# Designing a nanobody against a CHC2-type zinc finger protein

A surface that mixes aromatic rings with charged side chains and exposed backbone makes competing demands on a binder. Nonpolar groups favor burial, whereas polar groups pay for shedding water unless they find a new partner. The site considered here posed this problem on the zinc finger CHC2-type domain-containing protein of Anaerobutyricum hallii, and the binder was a 121-residue nanobody. All structures and effects below came from a prediction model, so real binding may differ.

Target sequence: MLLFNDEDKRELLEEVSIYNVCDFLGIEYQNAGCRKSILCPDHLNHNDQHYGSCFIYENTNTAHCFVCNKSFDTIDLLRLNGYGYYDALCQLANLSGSLSRFEKQPDKNNFGYPT

Starting nanobody: QVQLVESGGGLVQAGGSLRLSCAASGFTLSDYDGAWYRQAPGKEREWVAAINPGGSGARYADSVKGRFTISRDNAKNTVYLQMNSLKPEDTAVYYCNVYKAILLGRSISYWGQGTQVTVSA

Modelled complex:
Amino acid sequence: MLLFNDEDKRELLEEVSIYNVCDFLGIEYQNAGCRKSILCPDHLNHNDQHYGSCFIYENTNTAHCFVCNKSFDTIDLLRLNGYGYYDALCQLANLSGSLSRFEKQPDKNNFGYPT
Amino acid sequence: QVQLVESGGGLVQAGGSLRLSCAASGFTLSDYDGAWYRQAPGKEREWVAAINPGGSGARYADSVKGRFTISRDNAKNTVYLQMNSLKPEDTAVYYCNVYKAILLGRSISYWGQGTQVTVSA
């Protein structure tokens, strides 16, 4: 069973490139000067028809939509595409290529037990 | 004291031009995206334009493409909006915004107090 403490979550947010998550989800990105742009991933809030409002910030591994005035990390992208919070962490761990790092014995500070 | 101050607004006839300036004080703009928004009375604020920290990647709302140009001068700590071929529907308060992403889904954003642009028929 995969378990994630706060440091594990921070590491996954930093280590798994937003581009890898975009590729996994089928989110296309285009050149926009020194950045890449995507269609706004919050389809319920903004039906973005143009690559011009949502940009990837590589140094922070996030996207920001200027129309929605919202930022999205890799967990947010997965959750907007049907993943629950735990399942999003599991998918980031899978994309990291290092699942064994998160296969932990439960303790009083972690949620859940191995099955 | 961190501040953004917009200037260059005013009254202009349709077809005219204005140049808005957004000067930053108390911090350095060079790490921030620059952006312009506008809000007409009784309407929601809408995004107008944005520009990357280095001055590349200018982007525009469809309603202003080809008429407005965003630019920046990092040495002067200032973002600009050149507005050409102005229409009465461009009448609004124009707000400068700057944005910087930081880790863990947080951001730093500052807003100016706005400058009025009025375009008469």

Residues are numbered sequentially along each chain, not by an antibody scheme. In the starting model, the nanobody's Ala35, Trp47 and Ala50 lay against target Phe66, and its Tyr37 hydrogen-bonded to that residue's backbone. CDR1 faced target Arg35 and Tyr57, CDR2 ran along target residues 32 to 35, and CDR3 reached from target His64 to Leu13. Each step was made on the best design so far, the incumbent, and compared with it.

## Step 1. A50I and Y99M

The combination of A50I in CDR2 and Y99M in CDR3 ranked far lower than the starting design. Ala50 had rested on target Phe66, while Tyr99 had touched target Tyr57, His64 and Phe66 and hydrogen-bonded to His64 and Ser71. The variant could not be placed reliably on the target. Crowding by isoleucine and loss of the tyrosine were both plausible causes, but this step could not separate them.

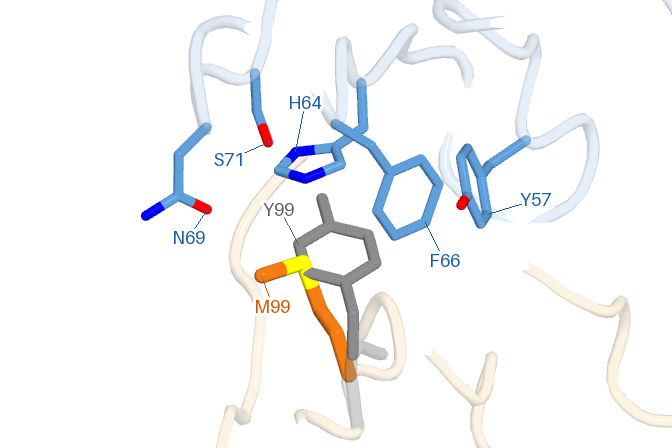
Y99M near target Tyr57, His64, Phe66, Asn69 and Ser71, with the variant laid onto the earlier pose, the old side chain gray, the new one orange and target residues blue. In every panel, a dashed line is a polar contact in that particular model; some don't hold up in repeat predictions, and the text doesn't count them.

## Step 2. N52L

N52L, in CDR2, was predicted to improve binding and became the incumbent. Asparagine had contacted target Cys34 and Arg35 and hydrogen-bonded to the backbone of Ala32. Leucine gave up that bond, kept the other contacts and also reached target Phe55. Nonpolar contact with the ring was probably worth more than the hydrogen bond, since an amide can bond to water just as readily.

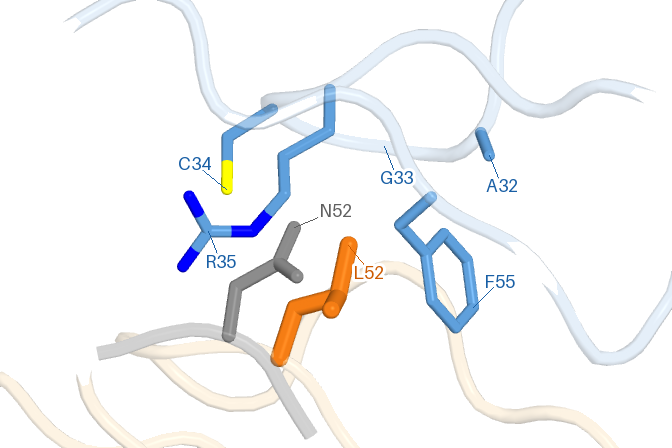
N52L with target Ala32, Gly33, Cys34, Arg35 and Phe55.

## Step 3. R59K

With R59K in CDR2, the ranking was essentially unchanged, and the incumbent stayed. Arg59 had lain against target Ala32, Gly52 and Phe55 and hydrogen-bonded to the backbone of Tyr51. Lysine preserved the positive charge but touched only Gly52 and Phe55, suggesting that the other interactions were dispensable.

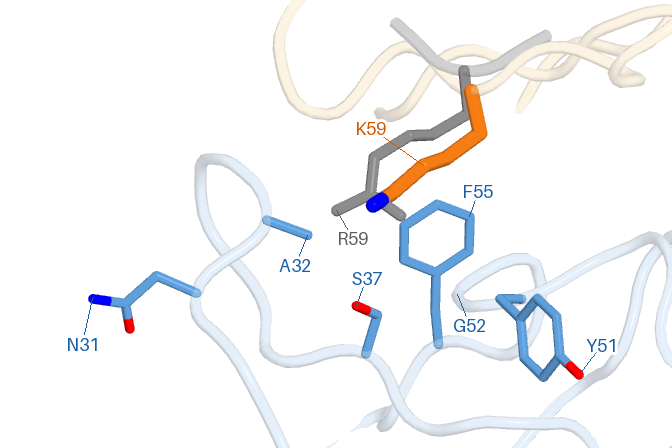
R59K with target Ala32, Tyr51, Gly52 and Phe55.

## Step 4. R59M

The R59M variant ranked lower and was discarded. Methionine matched arginine's contacts with target Ala32, Gly52 and Phe55, but lacked its charge and its bond to the Tyr51 backbone. Lysine had lost that bond without penalty, so the contacts alone did not explain the decline.

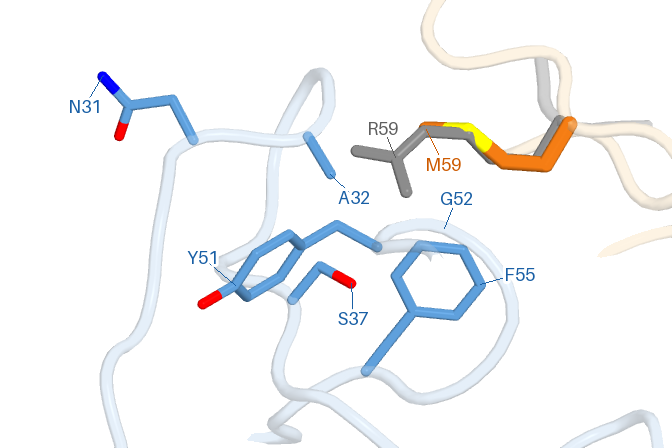
R59M beside target Ala32, Tyr51, Gly52 and Phe55.

## Step 5. Y99I

Y99I was predicted to impair binding and was not kept. In the incumbent, Tyr99 spanned target Tyr57, His64 and Phe66 and hydrogen-bonded to Ser71. The shorter, branched isoleucine retained only His64 and Phe66, and the backbone of nanobody Ala101 lost a hydrogen bond to target Asn59. The tyrosine thus appeared both to bridge the target's rings and to help position CDR3.

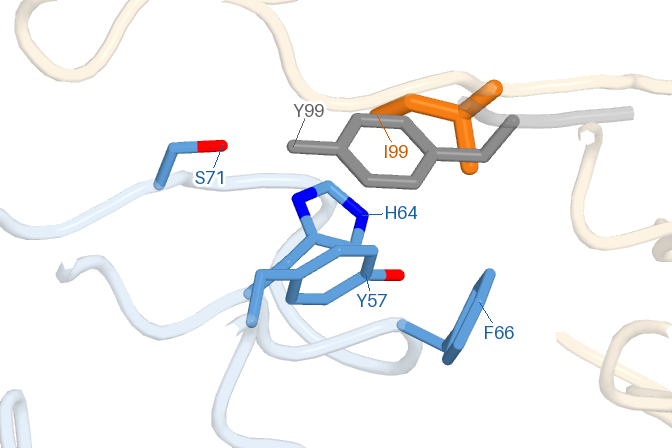
Y99I among target Tyr57, His64, Phe66 and Ser71.

## Step 6. R59W

R59W ranked about level with the incumbent, which was retained. Tryptophan covered target Ala32, Gly52 and Phe55 without bonding to the Tyr51 backbone, and nanobody Ser56 gained contact with target Gly33 and Cys34. Position 59 evidently had room for a large ring and did not require a positive charge.

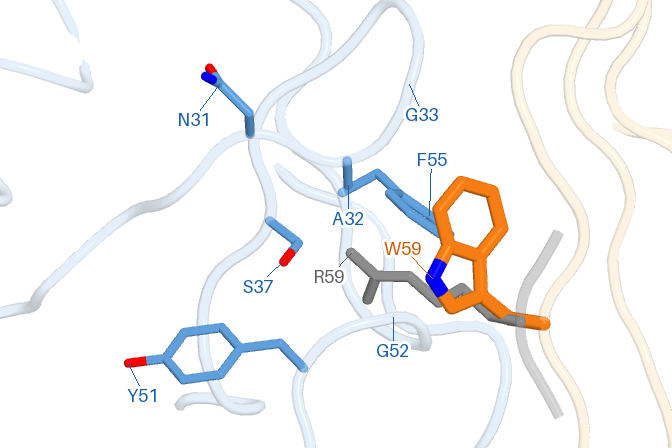
R59W with target Ala32, Gly33, Tyr51, Gly52 and Phe55.

## Step 7. Y99R and A101V

Together, the CDR3 mutations Y99R and A101V were predicted to impair binding severely, and both were dropped. Tyr99 had sat among the target's rings, while Ala101 had touched target Tyr57 and Thr60 and bonded through its backbone to Asn59. No dependable complex emerged for the variant. Arginine may have been costly to bury, or valine too bulky, but neither could be blamed individually.

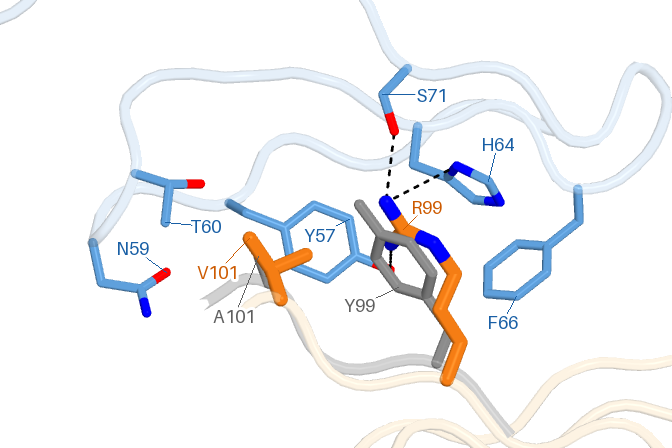
Y99R and A101V with target Tyr57, Asn59, Thr60, His64, Phe66 and Ser71.

## Step 8. R59N

R59N made little difference to the ranking, so arginine remained. Asparagine gave up target Ala32, Tyr51 and Phe55, but touched Gly52 and hydrogen-bonded to its backbone. Every tolerated side chain at position 59 had a nitrogen able to donate a hydrogen bond, which methionine lacked. This may have mattered near exposed backbone, although lysine and tryptophan showed no such bond to the target.

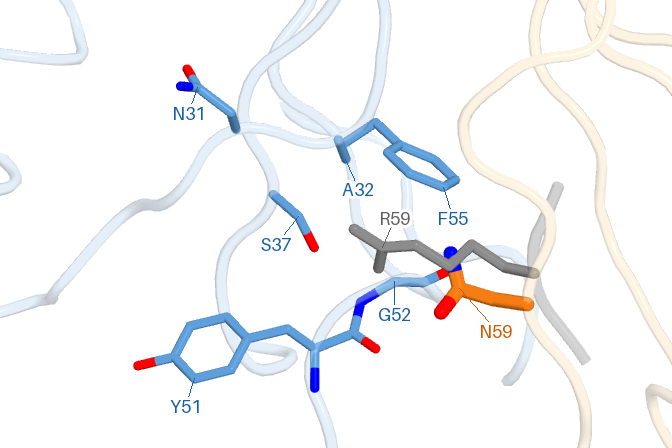
R59N near target Ala32, Tyr51, Gly52 and Phe55.

## Step 9. D33G

D33G, in CDR1, ranked far lower and was rejected. Asp33 had formed a salt bridge with target Arg35, hydrogen-bonded to Tyr57 and rested against Tyr57 and Phe66. With glycine, the model found no convincing placement. Removing the side chain presumably deprived Arg35 and Tyr57 of their shared partner, and may also have loosened the loop.

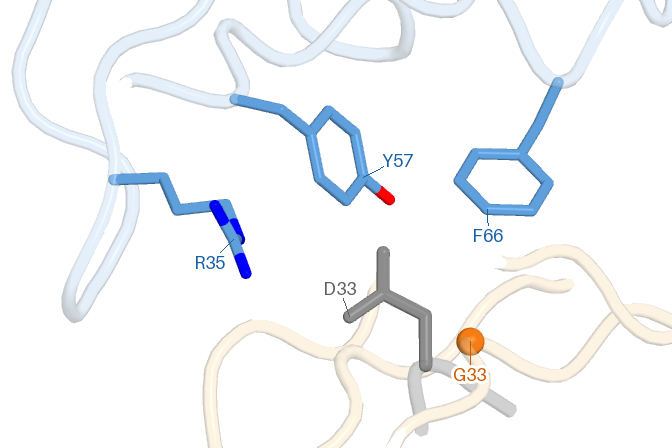
D33G with target Arg35, Tyr57 and Phe66.

## Step 10. Y99N

A lower rank followed Y99N, and the incumbent stood. Of tyrosine's partners, asparagine kept only target His64, to which it hydrogen-bonded, and the nanobody shifted. Its Leu52 left target Cys34 and gained Tyr57 and Phe66, while its Leu103 reached target Glu14. The salt bridge from Asp33 to target Arg35 broke, and Ala101 lost target Tyr57. A small amide apparently could not maintain the original orientation.

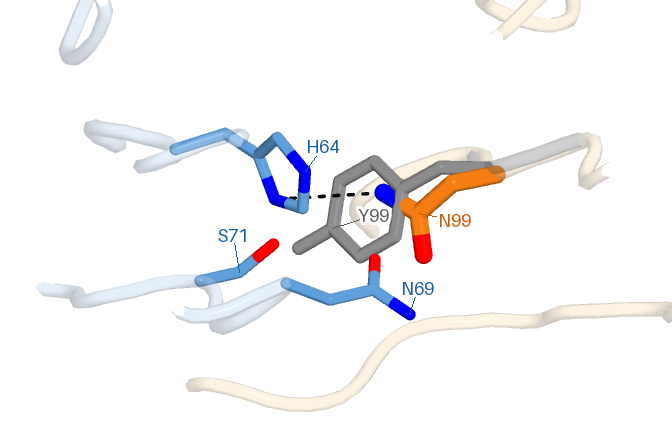
Y99N with target His64, Asn69 and Ser71, the old binder laid onto the new pose.

## Step 11. D33Y and S56K

Pairing D33Y in CDR1 with S56K in CDR2 was predicted to impair binding greatly, and neither was carried forward. Asp33 had engaged target Arg35, Tyr57 and Phe66, whereas Ser56 had only grazed target Gly33 and Cys34. The variant's position on the target was uncertain. Loss of the carboxylate was a likely cause in light of step 9, though lysine could have contributed.

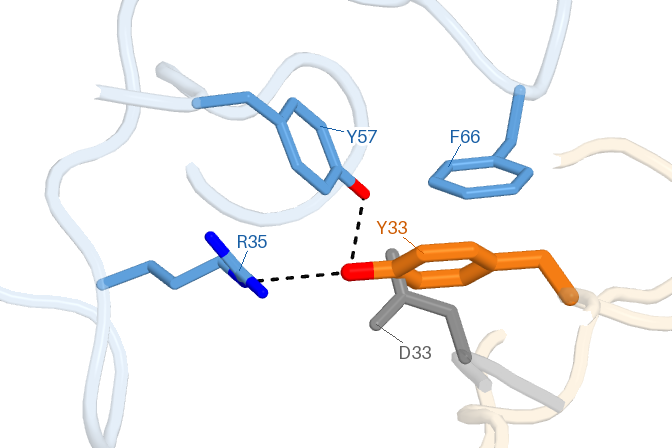
D33Y with target Arg35, Tyr57 and Phe66.

## Step 12. Y99L

The Y99L variant ranked far below the incumbent and was set aside. Leucine still touched target Tyr57 and His64, but lost Phe66 and the hydrogen bond to Ser71. Isoleucine, which had kept Phe66, had fared less badly, suggesting that shape mattered as well as hydrophobicity.

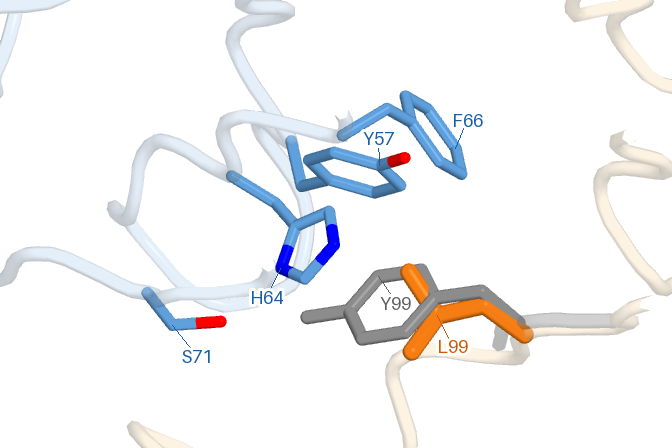
Y99L among target Tyr57, His64, Phe66 and Ser71.

## Step 13. D33L

For D33L, the model predicted greatly impaired binding, and aspartate was retained. Leucine resembles aspartate in branching, but can form neither the salt bridge to target Arg35 nor the hydrogen bond to Tyr57. As with glycine, no reliable arrangement was found. Filling the space was not enough, which pointed to the carboxylate itself.

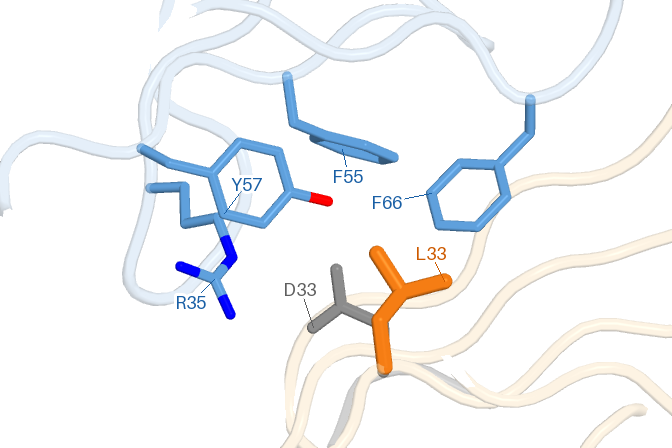
D33L near target Arg35, Phe55, Tyr57 and Phe66, with the variant laid onto the earlier pose.

## Step 14. Y99M

Y99M, now made alone, ranked far lower and was discarded. Methionine kept target Tyr57 and His64 but lost Phe66 and Ser71, and the backbone bond from nanobody Ala101 to target Asn59 disappeared. A flexible chain seemed a poor substitute for a rigid, hydroxyl-bearing ring. This mutation might have sufficed for the decline in step 1, leaving the effect of A50I unknown.

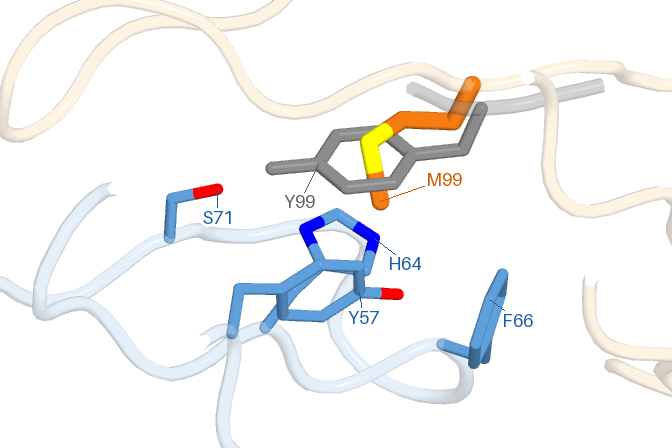
Y99M among target Tyr57, His64, Phe66 and Ser71.

## Step 15. L103R

L103R, in CDR3, ranked higher and joined N52L in the new incumbent. Both leucine and arginine merely brushed target Thr60, so direct contacts did not account for the gain. A charged side chain may simply have suited this peripheral position better than a hydrophobic one.

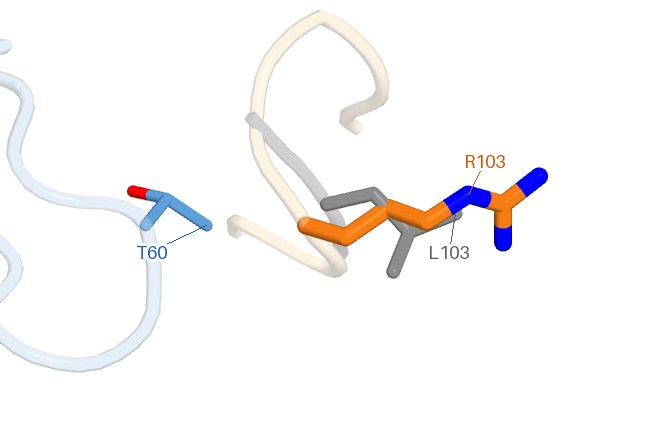
L103R beside target Thr60.

## Step 16. P53S and G54D

The CDR2 mutations P53S and G54D were together predicted to improve binding, and both entered the incumbent. Pro53 had lightly touched target Cys34 and Arg35, whereas serine skimmed only Arg35. Gly54 had made no consistent contact, but aspartate rested on target Cys34. Nanobody Leu52 and Ser56 also gained contact with target Gly33, and Arg59 added a hydrogen bond to the backbone of target Gly52.

Replacing proline and glycine changes the conformations open to a loop, so CDR2 may have settled more closely onto the target. The credit could not be divided between the two mutations.

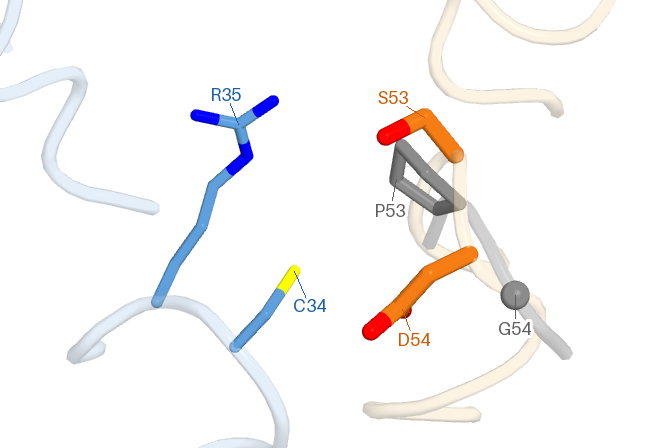
P53S and G54D with target Cys34 and Arg35.

## Step 17. S56T

S56T left the ranking about where it was and was not adopted. Serine and threonine each touched target Gly33 and hydrogen-bonded to the backbone of Cys34. The extra methyl group appeared to fit without adding anything useful.

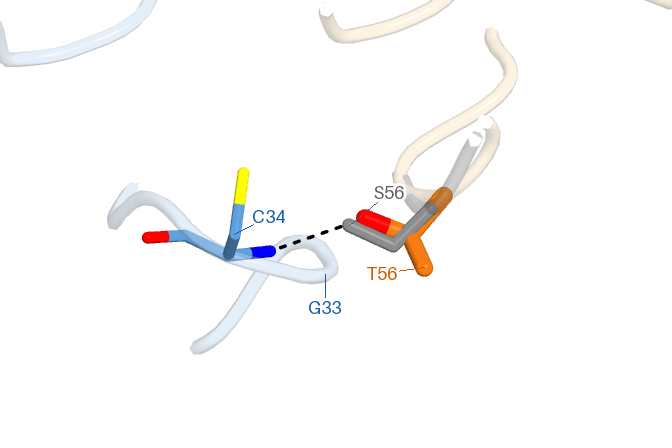
S56T with target Gly33 and Cys34.

## Step 18. I108E

No appreciable change in rank came from I108E in CDR3, and isoleucine stayed. Neither side chain made persistent contact with the target, which probably explained why even a new negative charge was tolerated.

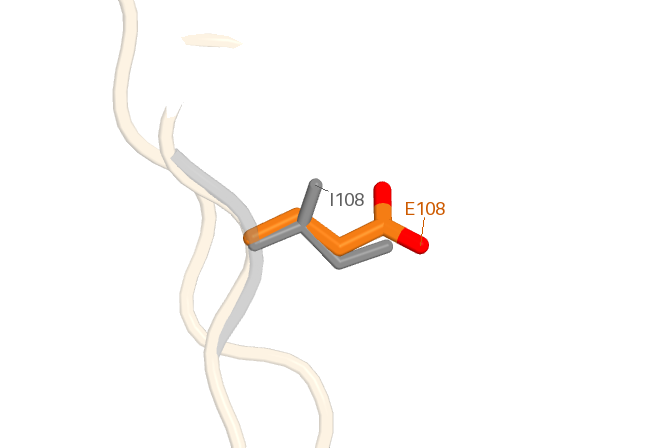
I108E, with no target residue close enough to be drawn.

## Step 19. L29I

The CDR1 mutation L29I ranked on a par with the incumbent and was not kept. Neither residue engaged the target consistently, and exchanging these isomers presumably disturbed the loop very little.

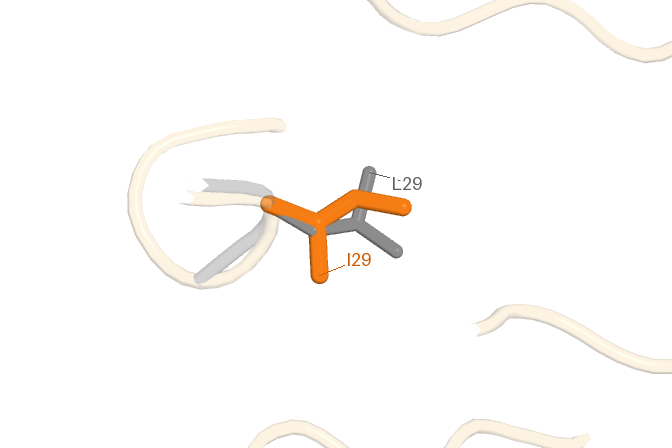
L29I, with no target residue near enough to appear.

## The final design

The best design was the incumbent from step 16, carrying N52L, P53S, G54D and L103R. It ranked far higher than the starting nanobody, and its interface was predicted with confidence.

Final nanobody: QVQLVESGGGLVQAGGSLRLSCAASGFTLSDYDGAWYRQAPGKEREWVAAILSDGSGARYADSVKGRFTISRDNAKNTVYLQMNSLKPEDTAVYYCNVYKAIRLGRSISYWGQGTQVTVSA

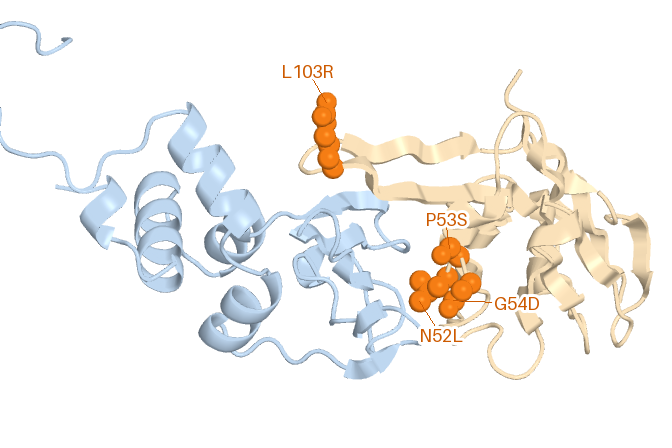
The final complex, with the target pale blue, the nanobody pale orange and the side chains that differ from the start as orange spheres.

## What this target wants from a binder

The predictions favored two anchors: a carboxylate at nanobody position 33, paired with target Arg35 and Tyr57, and tyrosine at position 99, spanning target Tyr57, His64 and Phe66 with a hydrogen bond to Ser71. Nanobody Ala35, Tyr37, Trp47 and Ala50 also surrounded target Phe66, though their individual contributions were not isolated.

In CDR2, the model preferred nonpolar leucine at position 52, against target Phe55, together with the Ser53 and Asp54 pair near target Cys34 and Arg35. Position 56 accepted either small hydroxyl side chain, and position 59 accepted arginine, lysine, tryptophan or asparagine. At the periphery, arginine was favored over leucine at position 103, while the mutations tried at 29 and 108 mattered little.

The changes to avoid, according to the predictions, were removing the carboxylate at 33, replacing Tyr99 with an aliphatic or small polar side chain, and placing methionine at 59.